# Design review: a nanobody against a recombinase zinc beta ribbon protein

The target is a recombinase zinc beta ribbon domain-containing protein from Streptomycetaceae, possibly a single domain of it.

Target sequence: MNGSVAPGQGRPGRGWQKVAELGVMVGEGGARSCATCGAGVRAYQYRFHPMGSRQFERCIGFAWCPDCRVYVSALVHVPREQVLVDALADLPAGERERLERSETRLVAYLDRTSRRAGGAGR

Starting nanobody, numbered sequentially along the chain: QVQLVESGGGLVQPGRSLRLSCAASGYDISFYTMAWYRQAPGKQRELVASITSGGSTNYADSVKGRFTISRDNGKNTVYLQMNSLKPEDTAVYYCNVAVFNYWGQGTQVTVSS

Predicted starting complex, target first:
Amino acid sequence: MNGSVAPGQGRPGRGWQKVAELGVMVGEGGARSCATCGAGVRAYQYRFHPMGSRQFERCIGFAWCPDCRVYVSALVHVPREQVLVDALADLPAGERERLERSETRLVAYLDRTSRRAGGAGR
Amino acid sequence: QVQLVESGGGLVQPGRSLRLSCAASGYDISFYTMAWYRQAPGKQRELVASITSGGSTNYADSVKGRFTISRDNGKNTVYLQMNSLKPEDTAVYYCNVAVFNYWGQGTQVTVSS
Repeated sequence: MNGSVAPGQGRPGRGWQKVAELGVMVGEGGARSCATCGAGVRAYQYRFHPMGSRQFERCIGFAWCPDCRVYVSALVHVPREQVLVDALADLPAGERERLERSETRLVAYLDRTSRRAGGAGR
Repeated sequence: QVQLVESGGGLVQPGRSLRLSCAASGYDISFYTMAWYRQAPGKQRELVASITSGGSTNYADSVKGRFTISRDNGKNTVYLQMNSLKPEDTAVYYCNVAVFNYWGQGTQVTVSS
């Protein structure tokens, strides 16, 4: 799949692929890069249970390589006192639910939103 | 559910040693790059050491020759052996799964006479 598409370029209409493993190299200063292509690996952790729930600490962790267009996710434990940035906070409830029901839609949204922030001068 | 629990911190005199452990559960860490970071009061969190799934290691200059990161995949655990401890090593030490940028709760290390 990636052999026919240059690194760092998304194909029109190409979806995200979930993988079992996403290799990461850690450089000076803690920079995290994709072991396959060298692109910066992105991560996002979010809560999906209500604050009063006894499951509040059961969260989702995502990671993706924007250039390989692969992602991995896992359930992670996040102590209830730890504040997580909620990238979906400003979305209407219906849109939020739609993204939370589909990992591929969610990662596509997160990647698009982070690209806009990272490319703000364009 | 992935969870990282650090242990082994404490109060020690300069020149002594400590071994930190990071026990992971809910996922097999043998495939992941693992790291130790530390944060002293009023300072930014900084990388201390990392170890790839293949065993390659990287260290901050300030700890080279004194600290050793290792992994025991059979116990799903990562270690930080800290020798010749100095007061400037005082910090909360955090275990990290690099791919998710996922952190444990931390363990306090205090080096003081």

All structures and binding effects described here were inferred by computation, and none was observed in an experiment.

## CDR3 against the target's strands

Round 1 made the edit A98W in the binder's CDR3, which was predicted to weaken binding greatly. A98 had rested against the target's V24 while its backbone hydrogen-bonded to the target's R32. The tryptophan variant could not be placed reliably on the target, so its contacts are unknown. A plausible reading is that a space suited to a methyl group could not take an indole ring. The starting design was kept.

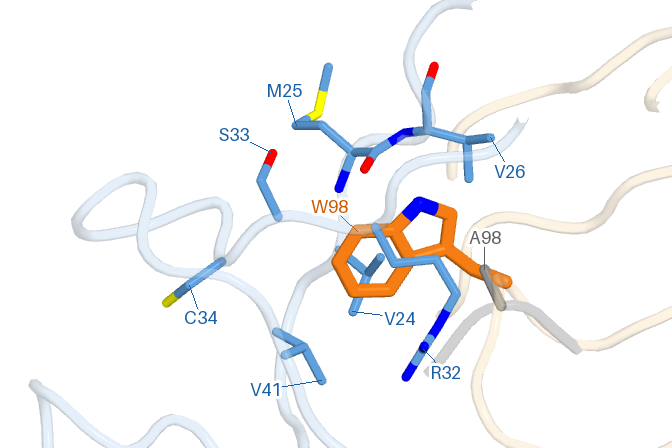
A98W laid onto the earlier design's pose near target V24, V26 and R32, with the old side chain gray, the new one orange and the target's residues blue. These views use one predicted model apiece and draw its polar contacts as dashes; the discussion ignores those that don't recur across predictions.

With F100H in place in round 2, the target was predicted to be engaged far worse than by the starting design. The binder's F100 had lain across the target's G61, F62, A63, V72, S73 and A74, and its backbone had hydrogen-bonded to the target's Q45. This patch is mostly small and nonpolar residues, a natural seat for a flat hydrocarbon ring. Histidine gave no dependable binding pose, perhaps because its smaller, polar ring would cover less of the patch and find few hydrogen-bond partners there.

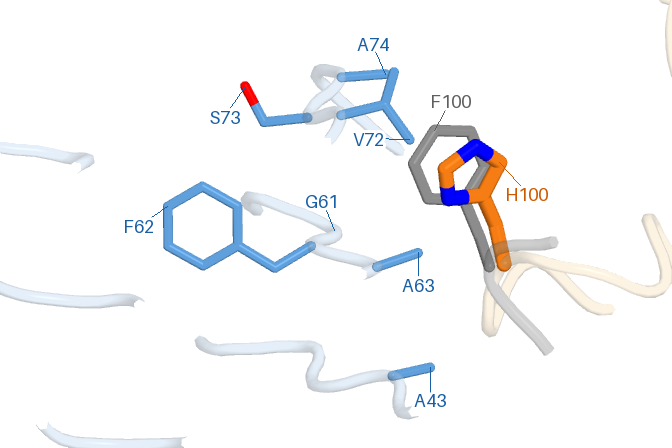
F100H laid onto the earlier design's pose, among target G61, F62, A63, V72 and A74.

According to the prediction in round 3, F100L made the binder much worse at holding the target. Again the variant had no trustworthy pose. Leucine is hydrophobic like phenylalanine, but shorter and branched, so nonpolar character alone was evidently insufficient. Together with the histidine result, this suggested that the patch from G61 to A74 depended on the size and shape of the phenyl ring. F100 stayed.

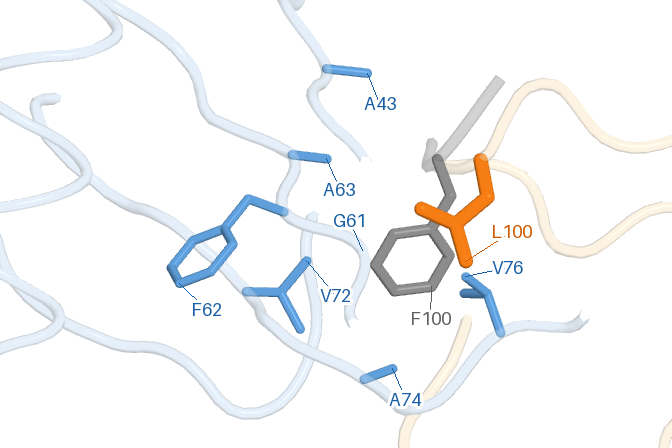
F100L with target A43, G61, F62, A63, V72 and A74.

## CDR2 and CDR1

As a result of S53V, the CDR2 edit of round 4, predicted affinity fell sharply. Neither serine nor valine made a lasting contact with the target, so the contacts did not explain the loss. A beta-branched residue may have disturbed the turn of CDR2, whose neighbouring T52 and S50 lay against the target's M25 and V26, but that is conjecture. The edit was dropped.

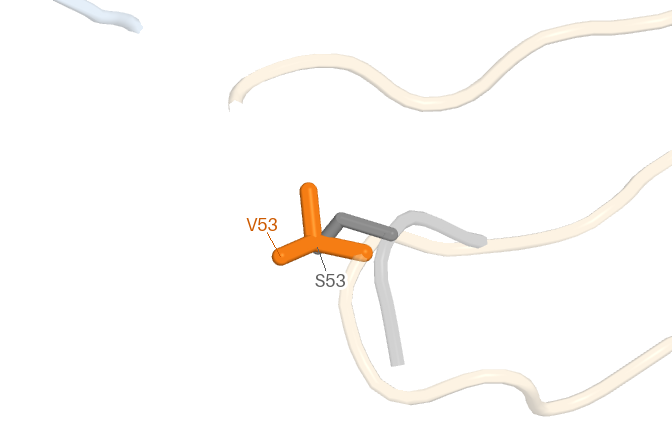
S53V, with no target residue close enough to be drawn.

Round 5 tried F31H in CDR1, and the calculation predicted stronger binding. The binder's F31 had sat against E21, an acidic residue in a target loop, and H31 sat against the same residue. The contacts therefore showed no difference that accounted for the gain. Chemically, a polar imidazole that can donate a hydrogen bond is a better neighbour for a carboxylate than a phenyl ring is, which may be the reason. The F31H variant became the best design so far, and the following edits were made on it.

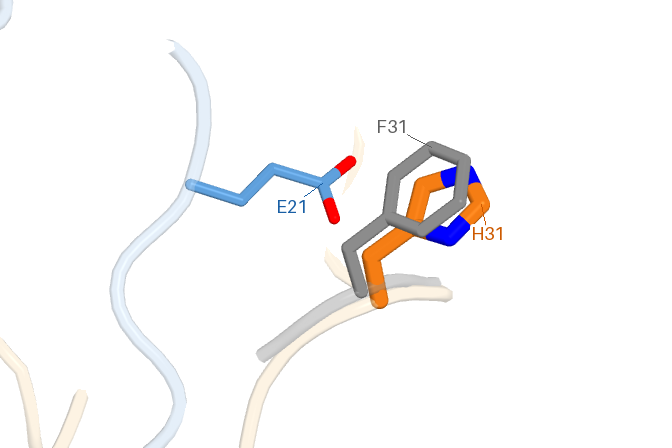
F31H beside target E21.

## CDR3 around R32 and Q45

With A98W in place in round 6, now alongside H31, the modelled binder engaged the target far worse than the best design so far did. As in round 1, no reliable pose emerged to replace alanine's contact with the target's V24 and its backbone bond to R32. The change in CDR1 had not made tryptophan any more acceptable here, as would be expected if the problem was local crowding. A98 was retained.

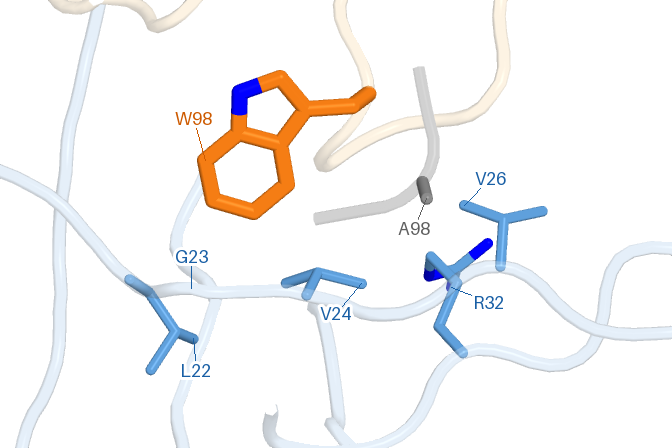
A98W near target L22, G23, V24, V26 and R32.

In round 7, according to the prediction, N101Q made the binder much worse at holding the target. The binder's N101 had leaned on the target's R32 and used its backbone to hydrogen-bond to Q45. Glutamine still touched R32, but the bond to Q45 was gone. Since the two side chains carry the same amide and differ by one methylene, the position appeared sensitive to geometry, and matching the functional group was not enough. The edit was not kept.

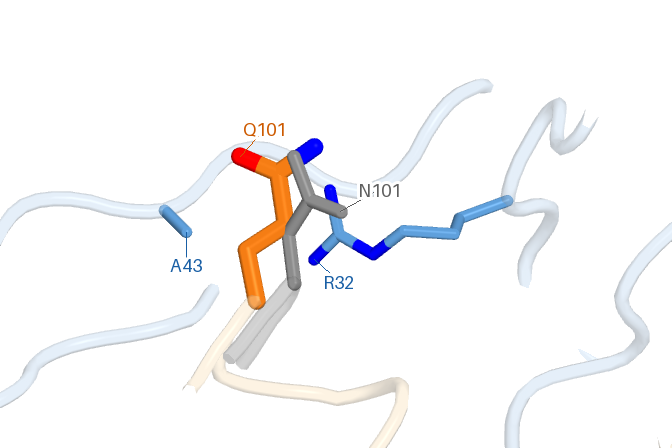
N101Q beside target R32 and A43.

As a result of N101G in round 8, computed affinity dropped steeply. Glycine only grazed the target's R32 and Q45, and contacts disappeared elsewhere too: binder Q1 with target V76, binder S50 with target V26, and binder F100 with target S73. Removing the side chain took away the surface that had met R32 and probably loosened the CDR3 backbone. The scattered losses suggested a small shift of the whole nanobody. N101 stayed.

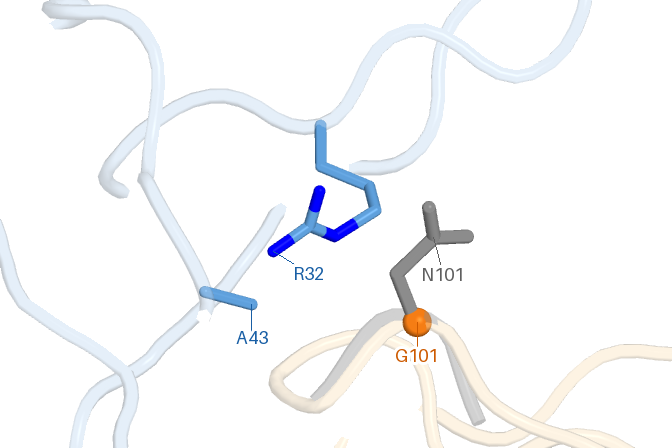
N101G with target R32 and A43.

Round 9 introduced N101F, which was predicted to weaken binding by a wide margin. Phenylalanine preserved both of asparagine's interactions, the contact with R32 and the backbone bond to Q45. Elsewhere, binder Y102 gained a contact with target V78, while binder Q1 no longer nestled against target L75. These modest changes did not explain so large a loss. They did show that keeping the Q45 bond was insufficient to make a substitute work, and the edit was set aside.

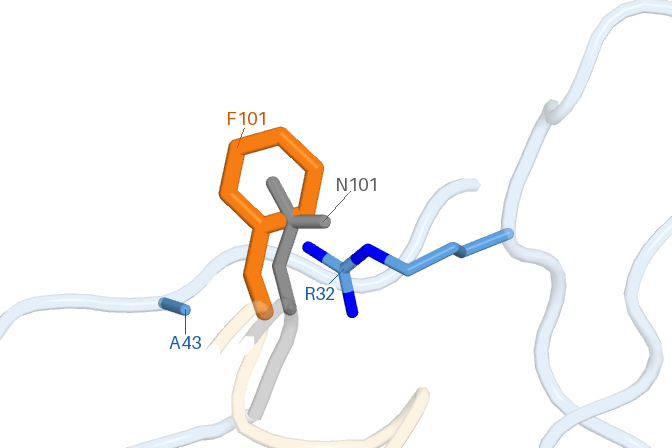
N101F next to target R32 and A43.

With N101K in place in round 10, the target was predicted to be engaged far worse than by the best design so far. Lysine kept the backbone bond to Q45 but lost touch with R32, possibly because the two positive charges repelled each other. The binder's Y102 picked up contacts with the target's Q45 and V78, and the backbone of binder W103 bonded to target Q82. Meanwhile, binder Q1 stopped packing against L75, binder Y37 left G30, and F100 lost its backbone bond to Q45. The new contacts seemed to reflect a displaced pose and did not compensate for the losses. The edit was discarded.

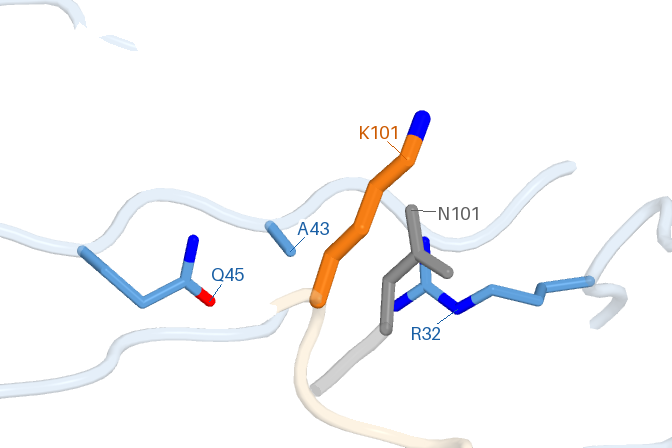
N101K with target R32, A43 and Q45.

According to the prediction in round 11, F100W left the binder far worse at holding the target. Tryptophan kept the backbone bond to Q45 and still lay on the target's G61, F62, V72 and A74, but it no longer met A63 or S73. The larger ring thus reached less of the patch, presumably because it could not settle in the same way. With histidine, leucine and tryptophan all faring poorly, a close shape match to phenylalanine was the simplest inference, and F100 remained.

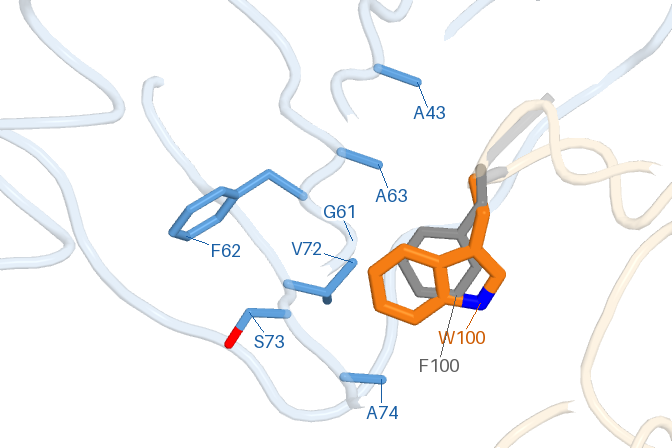
F100W among target G61, F62, A63, V72, S73 and A74.

As a result of V99R in round 12, predicted affinity decreased greatly. The binder's V99 had formed a hydrophobic contact with the target's L22 and V24, and its backbone had bonded to R32. No credible pose was found for the arginine variant. A long, charged side chain would be a poor match for those aliphatic residues and would bring a second positive charge close to R32, either of which could account for the result. V99 was kept.

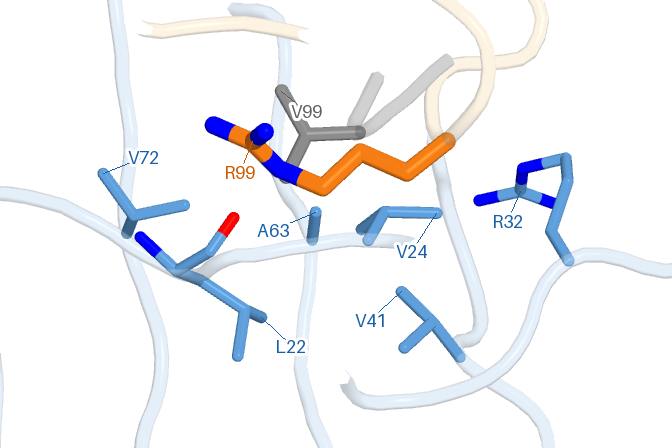
V99R laid onto the earlier design's pose near target L22, V24, R32 and V41.

## Contacts near E21, H77, V26 and A74

Round 13 made the CDR1 edit H31K, which was predicted to leave binding about unchanged. Lysine stayed against the target's E21, as histidine had, and added a salt bridge to it. The ion pair brought no clear benefit, perhaps because the cost of shedding water and restraining a flexible side chain offset the attraction. Taken with round 5, this suggested that E21 favored a polar partner over phenylalanine without needing a full positive charge. H31 remained in the best design so far.

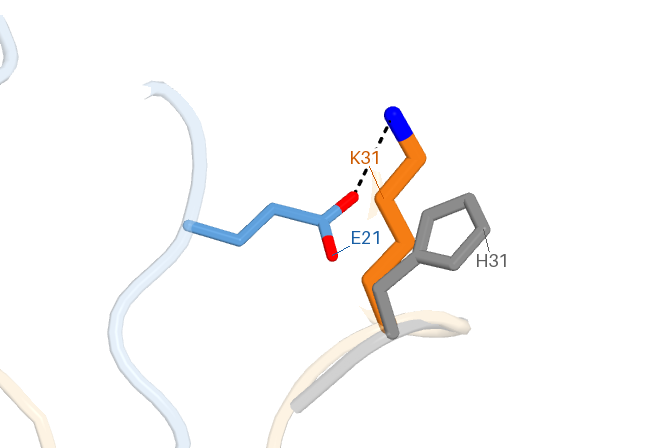
H31K beside target E21.

With Y102F in place at the end of CDR3 in round 14, the target was predicted to be engaged worse than by the best design so far. The binder's Y102 had rested on the target's V76 and hydrogen-bonded to the backbone of H77. Phenylalanine kept the V76 contact but, lacking a hydroxyl, lost the hydrogen bond. Binder Y37 also parted from target G30. The missing bond was the most direct explanation, and tyrosine was retained.

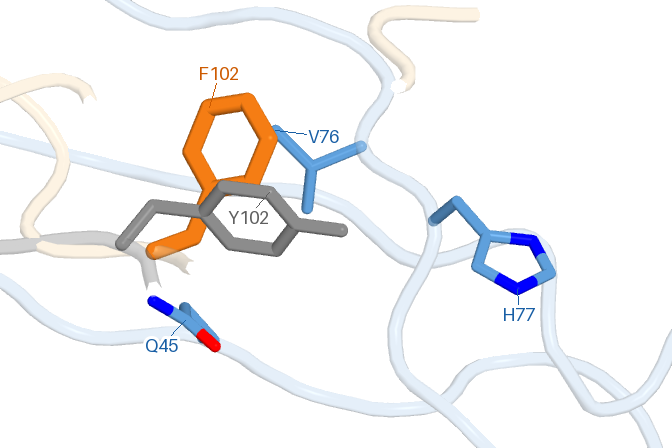
Y102F with target Q45, V76 and H77.

According to the prediction in round 15, A98Q made the binder much worse at holding the target. The variant could not be positioned with confidence, so the fate of alanine's contacts with the target's V24 and R32 was unknown. Glutamine is slimmer, more flexible and more polar than tryptophan, yet it also failed to give a pose. What the two share is greater size than alanine, which supported the idea of little spare room beside V24. A98 stayed.

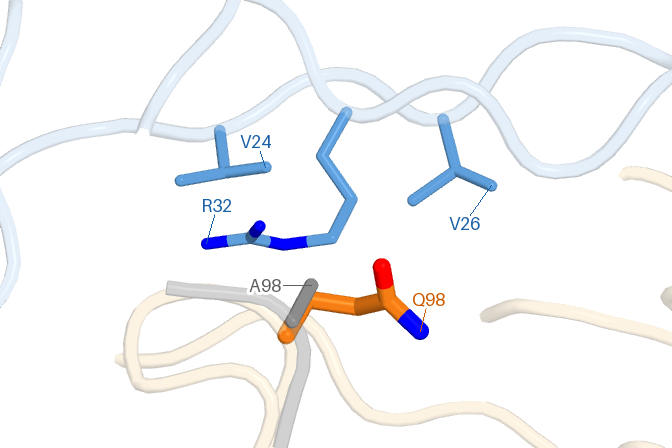
A98Q near target V24, V26 and R32.

As a result of N58T, a CDR2 edit in round 16, computed affinity held roughly steady. The binder's N58 had hydrogen-bonded to the backbone of the target's V26, whereas the shorter threonine only brushed that residue. The contact between binder Y37 and target G30 was lost as well. Neither interaction appeared to contribute much, which also made the Y37 contact a less likely cause of the loss in round 14. With no gain predicted, the edit was not carried forward.

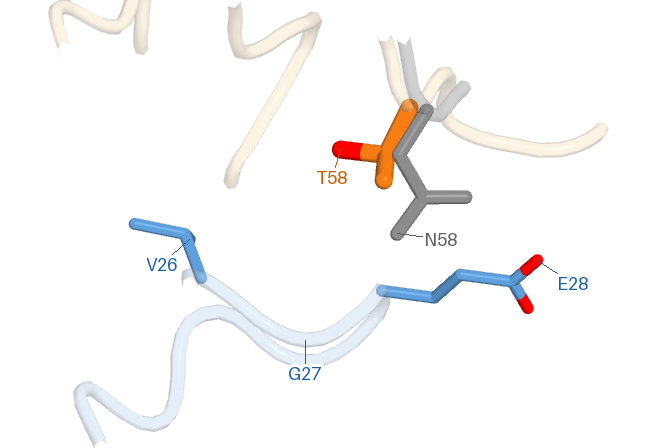
N58T beside target V26, G27 and E28.

Round 17 tested N101Y, which was predicted to weaken binding severely. Tyrosine touched the target's R32 but lacked the backbone bond to Q45. Binder Y102 gained a contact with Q45, while binder Q1 came away from V76 and H77, and binder Y37 from G30. No single lost contact was common to all the substitutes tried at 101. Asparagine may instead have had the size and backbone preferences that set CDR3 correctly against the target, and it was kept.

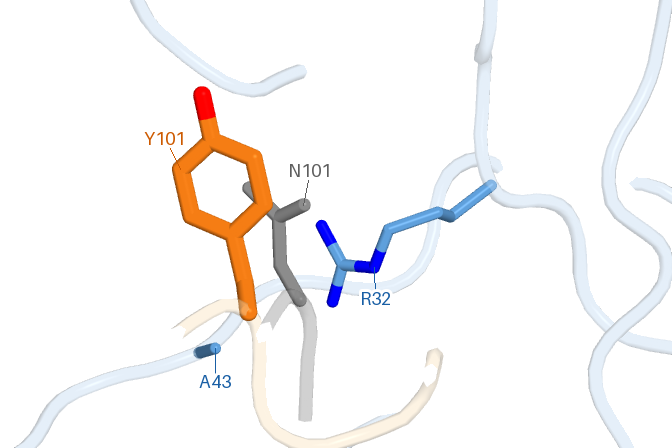
N101Y next to target R32 and A43.

With the CDR1 edit Y27L in place in round 18, the target was predicted to be engaged better than by the best design so far. The binder's Y27 had touched the target's A74, while leucine made no persistent contact at all, so the contacts did not explain the gain. A smaller side chain may have let CDR1 settle more comfortably, or eased crowding near F100, which also lay on A74. The variant carrying both L27 and H31 became the best design so far.

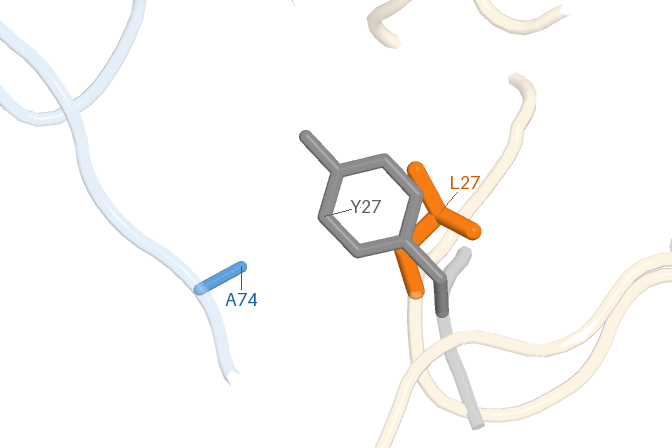
Y27L with target A74.

According to the prediction in round 19, Y102F on this new background made the binder worse at holding the target. Phenylalanine preserved tyrosine's packing against the target's V76 and H77, and the only interaction lost was the hydrogen bond to the H77 backbone. This was a cleaner comparison than round 14 and pointed to the hydroxyl as a real contributor in the model. Y102 was retained.

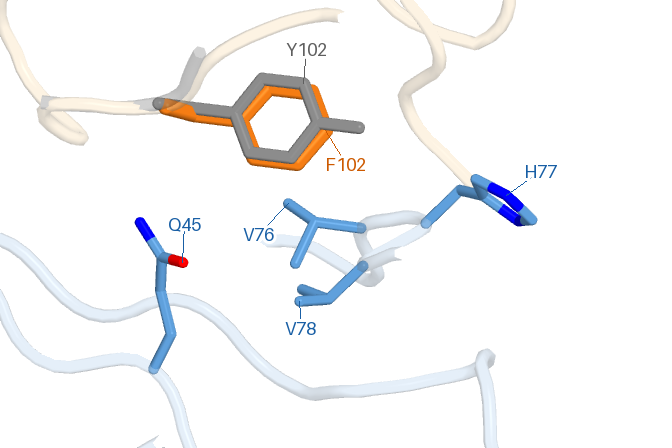
Y102F among target Q45, V76, H77 and V78.

## The complex as a whole

The best design overall carried F31H and Y27L, both in CDR1. It was predicted to bind far better than the starting nanobody, and its interface was modelled with confidence. In this complex, H31 both touched and hydrogen-bonded to the target's E21, in keeping with the inference that a polar partner suited that residue.

Final sequence: QVQLVESGGGLVQPGRSLRLSCAASGLDISHYTMAWYRQAPGKQRELVASITSGGSTNYADSVKGRFTISRDNGKNTVYLQMNSLKPEDTAVYYCNVAVFNYWGQGTQVTVSS

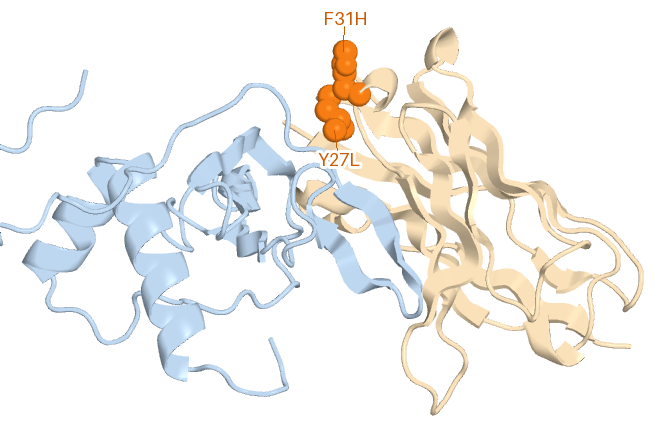
The whole final complex, with the target pale blue, the binder pale orange and the side chains that differ from the start shown as orange spheres.

## What this target wants from a binder

The predictions favored an interface carried by binder residues 98 to 102, left as they began. That meant a small alanine at 98 beside the target's V24, and a compact hydrophobic valine at 99 against L22 and V24. Position 100 favored phenylalanine, spread over the target's G61, F62, A63, V72, S73 and A74. Position 101 favored asparagine beside R32 and Q45, and position 102 a tyrosine whose hydroxyl reached the H77 backbone.

The predicted gains came from CDR1: a polar histidine at 31 facing the target's E21, where lysine did about as well, and leucine in place of tyrosine at 27. Position 58 accepted either asparagine or threonine. The binder's N-terminal Q1, V2 and Q3 met the target's strand at L75 to H77, and its T33, Y37, L47, S50 and T52 lay along V24 to G30. None of these was edited, so their side-chain preferences remain open.

The predictions argued against larger side chains at 98, positive charge at 99 or 101, even conservative swaps at 100 and 101, and removing the hydroxyl at 102. They also disfavored valine at 53, although that position made no steady contact with the target.